# Designing a minibinder for the helical face of YfcL

The binder covers a largely helical surface of YfcL, a protein from Pseudidiomarina. Glycines lie at the middle of this surface, surrounded by aromatic, aliphatic and charged side chains.

Target sequence: MSAQLEFDQFVARLEQVFDQAVVEGTDDELFASGYLRGHFDLVVAQLELQQNRQPAAVMPALYSAVEQTRHELAPADQAHIQAMMRQLEAVS

Starting design, an 88-residue minibinder: SEEEKRKKQLEAVEELRKKVKEKEIEDEELRDLLFELLEKIENAEKYSRLAEGYLLSIGISLDNLNSPVIIEEVKKGLRKAIENIEKQ

Predicted starting complex, target first:
């Protein structure tokens, strides 16, 4: 399996977490899903621009982006974001 | 409260709108998608919290929208967020 195909399949697996939240999520889960999706889209695009198509690079970069920004959010929003980060890690 | 949460949401939307205007985004479609999603949040439908989250994270990183690869990916995400609001 090519590195690009493996990367795309990994990205799609994480995207299922966001897609499931859209279908089943509460309002707070929807906020967390949207917030993480924005950082995720940027992380994936940045990795592709760098030609770094390694699945293992995605979650560390996402974690770094979120940790740099989440402290400005309400505590309840931060908690839902952290819970969804665990969901993403679980399917990684 | 729900009223207080909505007030904070609308304040965040106004802040993001100012940021998007100040950035003077050259890509017309990206600019239009950003303003469209902001407007849909203001009209308060299902999924407005999803859109708020997406725009907040993108808004923090507007300076990173500096490559066609990144811009195209963000456009896809904006279109998806708009579609989610419009499903109702």

All structures and binding outcomes here are computed predictions, not experimental measurements. Each variant mutates the incumbent, meaning the best binder so far.

## Tyr54Phe

The call for Tyr54Phe is that predicted binding stays flat. In binder helix 3, Tyr54 lies over target Gly34, Arg37 and Gly38 and hydrogen-bonds to target Asp41. Phenylalanine lacks the hydroxyl and keeps only the Gly34 contact, so the bond to Asp41 appears dispensable. The starting design remains the incumbent.

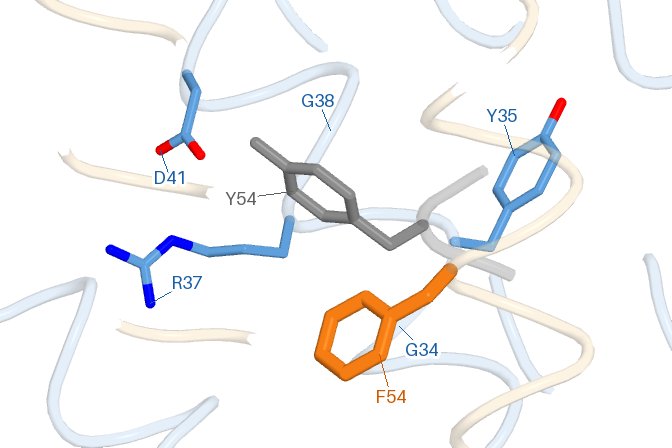
Tyr54Phe, with the old side chain gray, the new one orange, and target Gly34, Arg37, Gly38 and Asp41 blue. The close-ups each come from a single predicted structure, whose polar contacts are dashed; the text counts only contacts that most of the models share.

## Gly53Ile

Modelled binding after Gly53Ile moves sharply downward. Gly53, in binder helix 3, only grazes target Phe31, Gly34 and Tyr35. Isoleucine reaches target Val22, Leu30, Ser33 and Gly34, but the binder shifts position. The likely reason is that glycine allows a close approach between helices that a branched side chain obstructs.

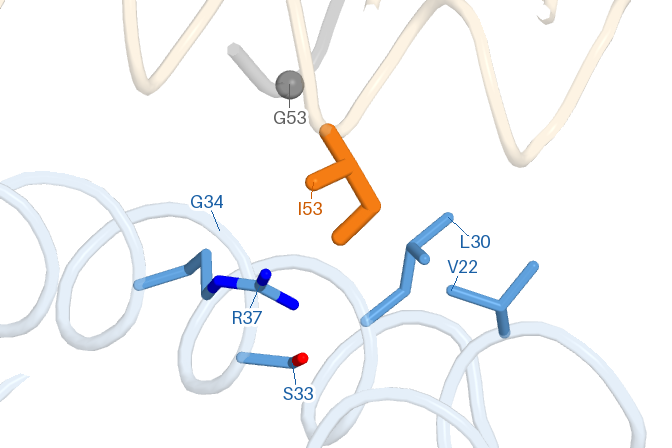
Gly53Ile near target Val22, Leu30, Ser33 and Gly34, with the old binder superposed on the new pose.

## Tyr47Lys/Arg49Val/Glu73Ser/Gly77Lys

Variant Tyr47Lys/Arg49Val/Glu73Ser/Gly77Lys has far lower predicted affinity than the incumbent. Binder loop position 47 loses its hold on target Val22 and Leu30, and Val49 in helix 3 cannot replace arginine's salt bridges to target Asp28 and Asp77. In binder helix 4, Ser73 scarcely reaches target Ala45, while Lys77 meets target Asp41. The lost charge pairing is a plausible cause, though not isolated here.

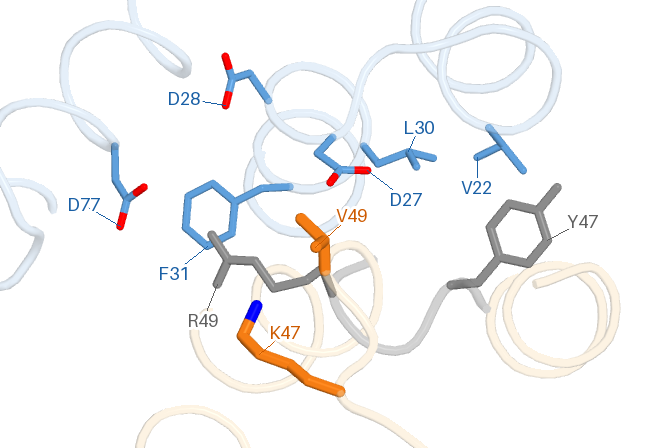
Arg49Val and Tyr47Lys beside target Val22, Asp28, Leu30, Phe31 and Asp77.

## Leu50Arg/Glu52Asp/Ser57Asn/Gly77Ala

With Leu50Arg/Glu52Asp/Ser57Asn/Gly77Ala, computed affinity is greatly diminished. Binder Arg50 keeps target Leu30 but loses Val22 and Ser33. Binder Ser57 nestles against target Tyr35, Gly38 and His39, whereas asparagine only hydrogen-bonds to the target's Gly34 backbone. Contacts at binder positions 52 and 77 hardly change. Crowding at 57 or a charge beside a nonpolar patch could contribute.

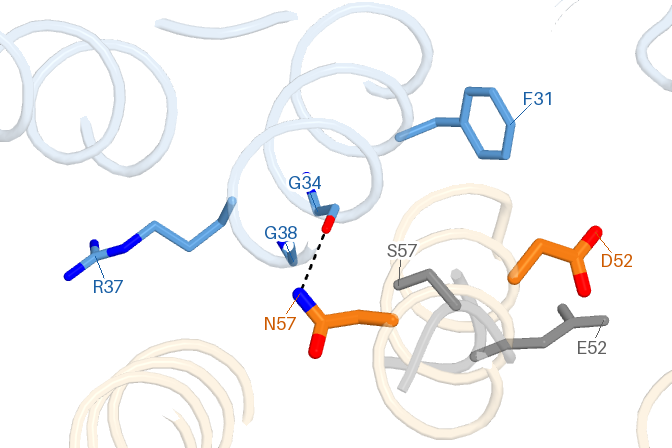
Ser57Asn and Glu52Asp near target Phe31, Gly34 and Gly38, with the old binder superposed on the new pose.

## Glu73Lys

The binder bearing Glu73Lys is predicted to stick to the target better than the incumbent. Glu73, in binder helix 4, rests only on target Ala45, while lysine also lies against target Asp41 and Val44. Its longer chain covers more surface, and its positive charge probably suits this acidic neighborhood. This variant becomes the incumbent.

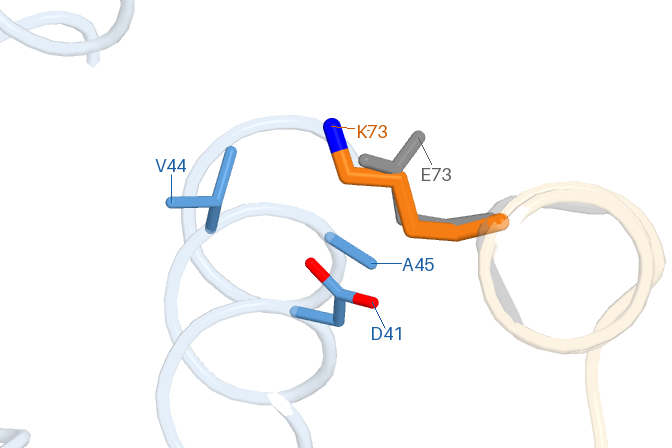
Glu73Lys with target Asp41, Val44 and Ala45.

## Glu52Phe/Ile58Trp/Ser67Phe/Lys80His

For Glu52Phe/Ile58Trp/Ser67Phe/Lys80His, the prediction is that binding is far down. Binder Phe52 still meets target Phe31, and Trp58 still meets target Gly38 and Leu42, so their bulk finds no new partners. Binder loop residue Phe67 settles on target Leu49. In binder helix 4, His80 gives up lysine's salt bridge to target Asp19, a loss whose effect cannot be separated from possible aromatic crowding.

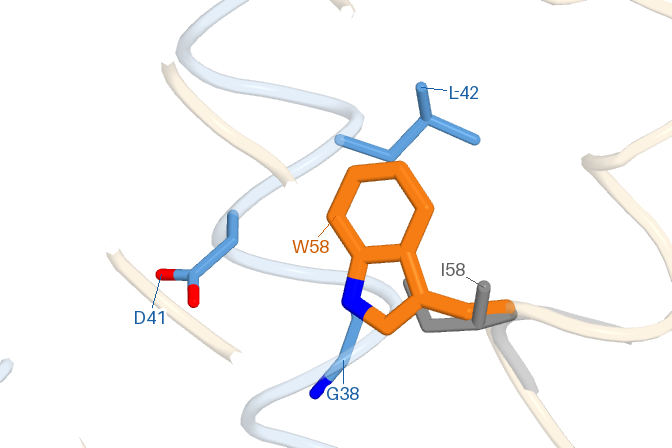
Ile58Trp with target Gly38, Asp41 and Leu42.

## Leu50Met/Glu52Gln/Ser61Tyr/Ile70Met

Modelled binding after Leu50Met/Glu52Gln/Ser61Tyr/Ile70Met moves upward. In binder helix 3, Ser61 hardly reaches target Leu42, whereas tyrosine covers target Gly38, Asp41 and Leu42 and hydrogen-bonds to Asp41. Binder Met70 keeps target Ala45 and trades Gln46 for Leu42. Binder Met50 retains only target Leu30, and Gln52 stays on target Phe31.

Nearby, binder Ser57 gains hydrogen bonds to the target backbone at Gly34 and Gly38, while binder Tyr54 loses its backbone bond to Gly34. Better coverage around target Leu42 may explain the gain, but no single mutation can be credited. All four join Lys73 in the new incumbent.

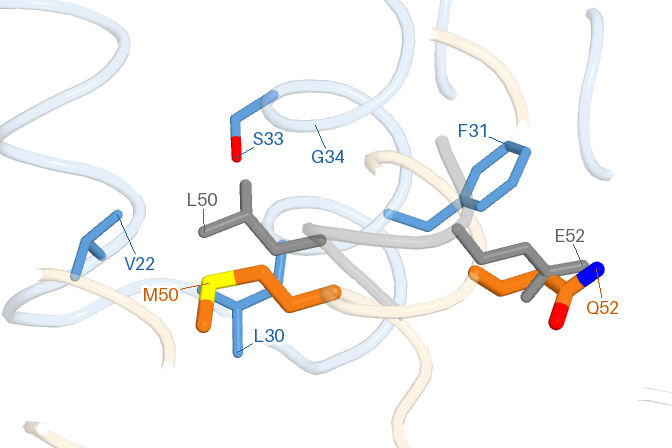
Leu50Met and Glu52Gln with target Val22, Leu30, Phe31 and Ser33.

## Arg49Lys/Tyr54His/Ser67Met/Lys73Glu

Variant Arg49Lys/Tyr54His/Ser67Met/Lys73Glu has much lower expected affinity than the incumbent. Binder Lys49 pairs with target Asp28 but no longer Asp77, His54 largely leaves target Gly34, and Met67 stays on target Leu49. The incumbent's Lys73 forms a salt bridge with target Glu48; glutamate breaks it and puts a negative charge beside target Asp41. Repulsion there would fit the earlier Glu73Lys result, although the other mutations may share the cost.

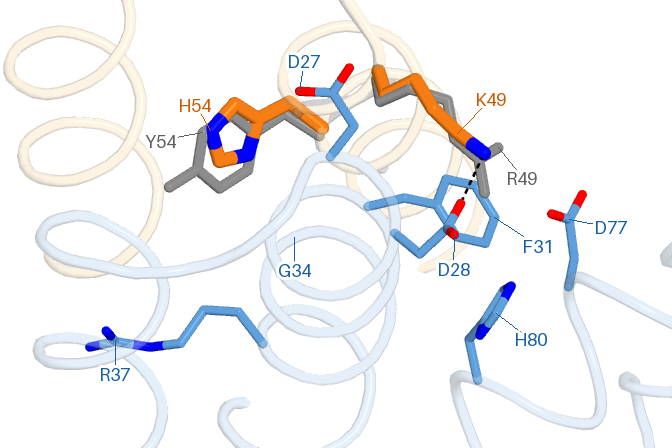
Arg49Lys and Tyr54His with target Asp28, Phe31, Gly34 and Asp77.

## Tyr61Ile

The binder bearing Tyr61Ile is expected to hold the target about as well as the incumbent. Isoleucine touches target Gly38 but loses Leu42 and Asp41, including the hydrogen bond. Binder Ile60 and Met70 pick up target Tyr35 and Gln46, respectively, which may compensate. Tyrosine thus seems replaceable, though it stays in the incumbent.

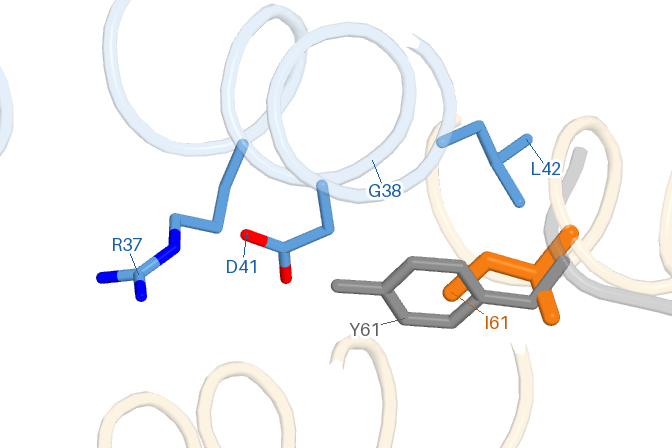
Tyr61Ile with target Arg37, Gly38, Asp41 and Leu42.

## Phe35Leu/Glu45Pro/Tyr61Ser/Met70Ile

The call for Phe35Leu/Glu45Pro/Tyr61Ser/Met70Ile is a large drop in predicted binding. The reversions at binder positions 61 and 70 remove most of their contact with target Leu42, along with the hydrogen bond to target Asp41. Binder positions 35, in helix 2, and 45, in a loop, have no lasting target contact before or after. Thinner packing is a reasonable explanation, but effects on the binder's own fold are also possible.

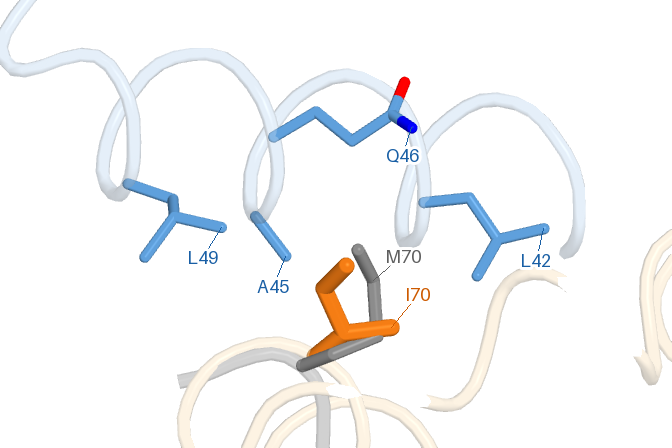
Met70Ile with target Leu42, Ala45, Gln46 and Leu49.

## Gln88Ser

With Gln88Ser, computed affinity is retained. The binder's terminal glutamine only brushes target Val22 and Leu30, and serine makes no persistent contact. This position probably contributes little, and the incumbent stands.

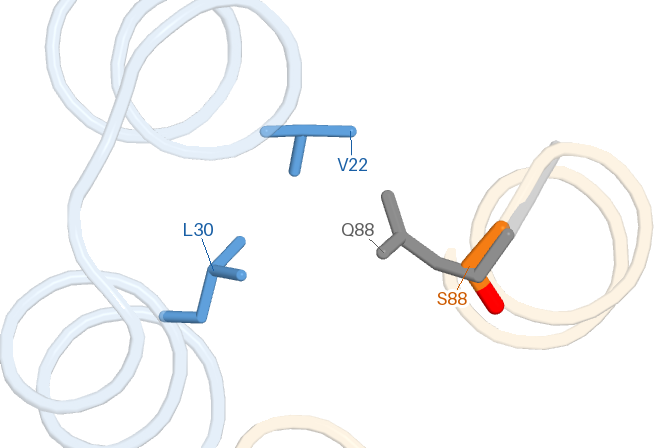
Gln88Ser with target Val22 and Leu30.

## Arg49Val

Relative to the incumbent, modelled binding after Arg49Val moves downward. Valine still touches target Asp27 but loses target Phe31 and the salt bridges to target Asp28 and Asp77. This single mutation isolates the value of binder Arg49, which apparently has the length to lie along the aromatic ring and the charge to engage the carboxylates.

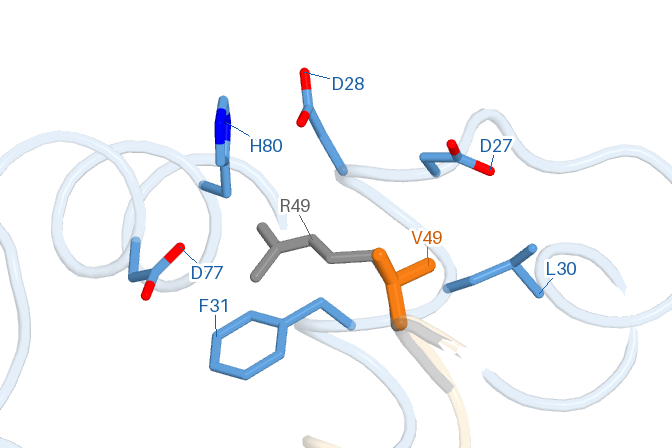
Arg49Val with target Asp27, Asp28, Phe31 and Asp77.

## Gln52Ser

Variant Gln52Ser has predicted affinity similar to the incumbent's. Either side chain contacts target Phe31 from binder helix 3, suggesting that glutamine's extra length adds little. Gln52 stays.

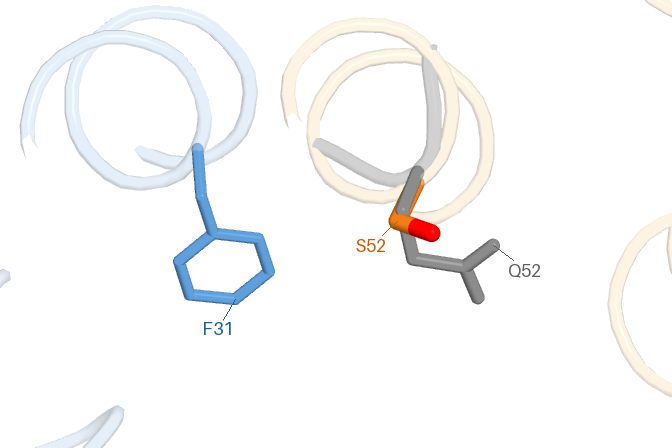
Gln52Ser beside target Phe31.

## Val69Ala

Val69Ala leaves computed affinity about where it stands. In binder helix 4, alanine keeps target Leu49 but no longer reaches target Ala45. Binder Met70 and Lys73 also cover Ala45, which may make valine's contact redundant. The mutation is not carried forward.

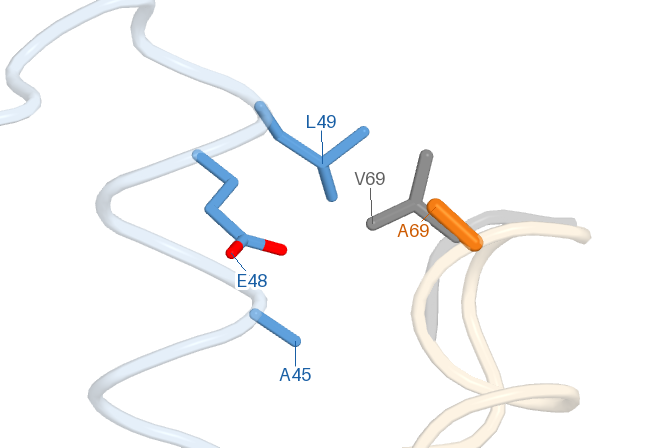
Val69Ala with target Ala45, Glu48 and Leu49.

## Asn64Thr

The binder bearing Asn64Thr is predicted to stick about as well as the incumbent. Both residues rest against target Leu42 from a binder loop, so either small polar side chain seems adequate. The incumbent keeps Asn64.

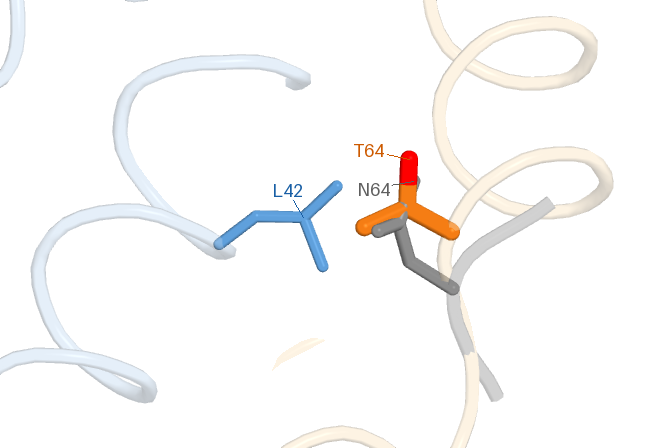
Asn64Thr beside target Leu42.

## Arg49Ser/Tyr54Gln/Lys76His/Asn84Val

For Arg49Ser/Tyr54Gln/Lys76His/Asn84Val, predicted binding is down. Binder Ser49 keeps only target Asp27, losing the salt bridges and target Phe31, while binder Gln54 merely skims target Gly34. In binder helix 4, His76 loses a marginal contact with target Glu15, and Val84 stays on target Val22. The resemblance to Arg49Val points to position 49 as a likely contributor.

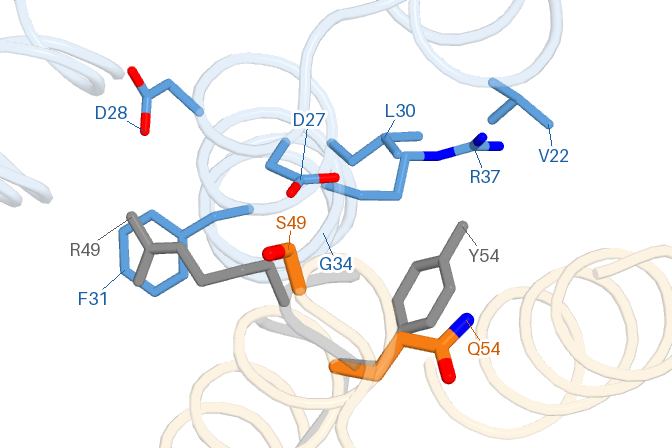
Arg49Ser and Tyr54Gln with target Asp27, Asp28, Phe31 and Gly34.

## Final design: Leu50Met/Glu52Gln/Ser61Tyr/Ile70Met/Glu73Lys

The best design combines Glu73Lys with Leu50Met/Glu52Gln/Ser61Tyr/Ile70Met. It is predicted to bind far better than the starting design, and its interface is modelled with confidence.

Final sequence: SEEEKRKKQLEAVEELRKKVKEKEIEDEELRDLLFELLEKIENAEKYSRMAQGYLLSIGIYLDNLNSPVMIEKVKKGLRKAIENIEKQ

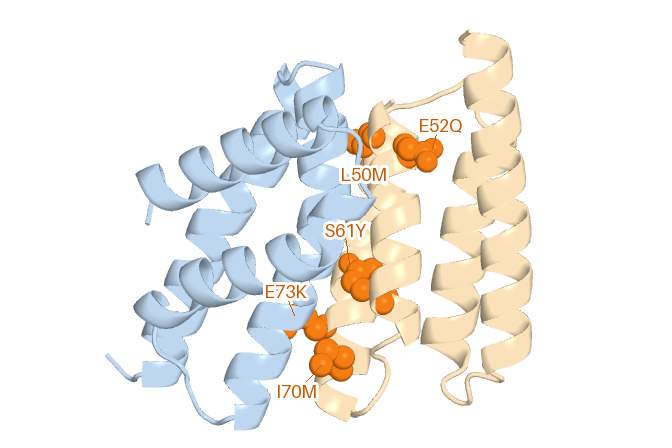
The final complex, with the target pale blue, the binder pale orange and side chains that differ from the start as orange spheres.

## What YfcL wants from a binder

The predictions favor an interface built on binder helices 3 and 4, with positive side chains facing the target's acids. The clearest cases are binder Arg49, pairing with target Asp28 and Asp77, and binder Lys73, beside target Asp41 and Glu48. Binder Lys80 pairs with target Asp19, though its contribution is not isolated.

At the center, the predictions favor glycine at binder position 53 and, less certainly, serine at 57 to hydrogen-bond with the target backbone. Around them, larger side chains cover nonpolar surface: binder Leu56 lies on target Phe31 and Tyr35, and binder Ile60, Tyr61 and Met70 gather around target Leu42. Isoleucine serves about equally at 61, and binder positions 52, 54, 64, 69 and 88 tolerate the single mutations tried.

The predictions disfavor bulk at binder position 53, a short uncharged residue at 49 and an acid at 73. Extra contacts alone are a poor guide, since isoleucine at 53 gains partners while sharply weakening modelled binding.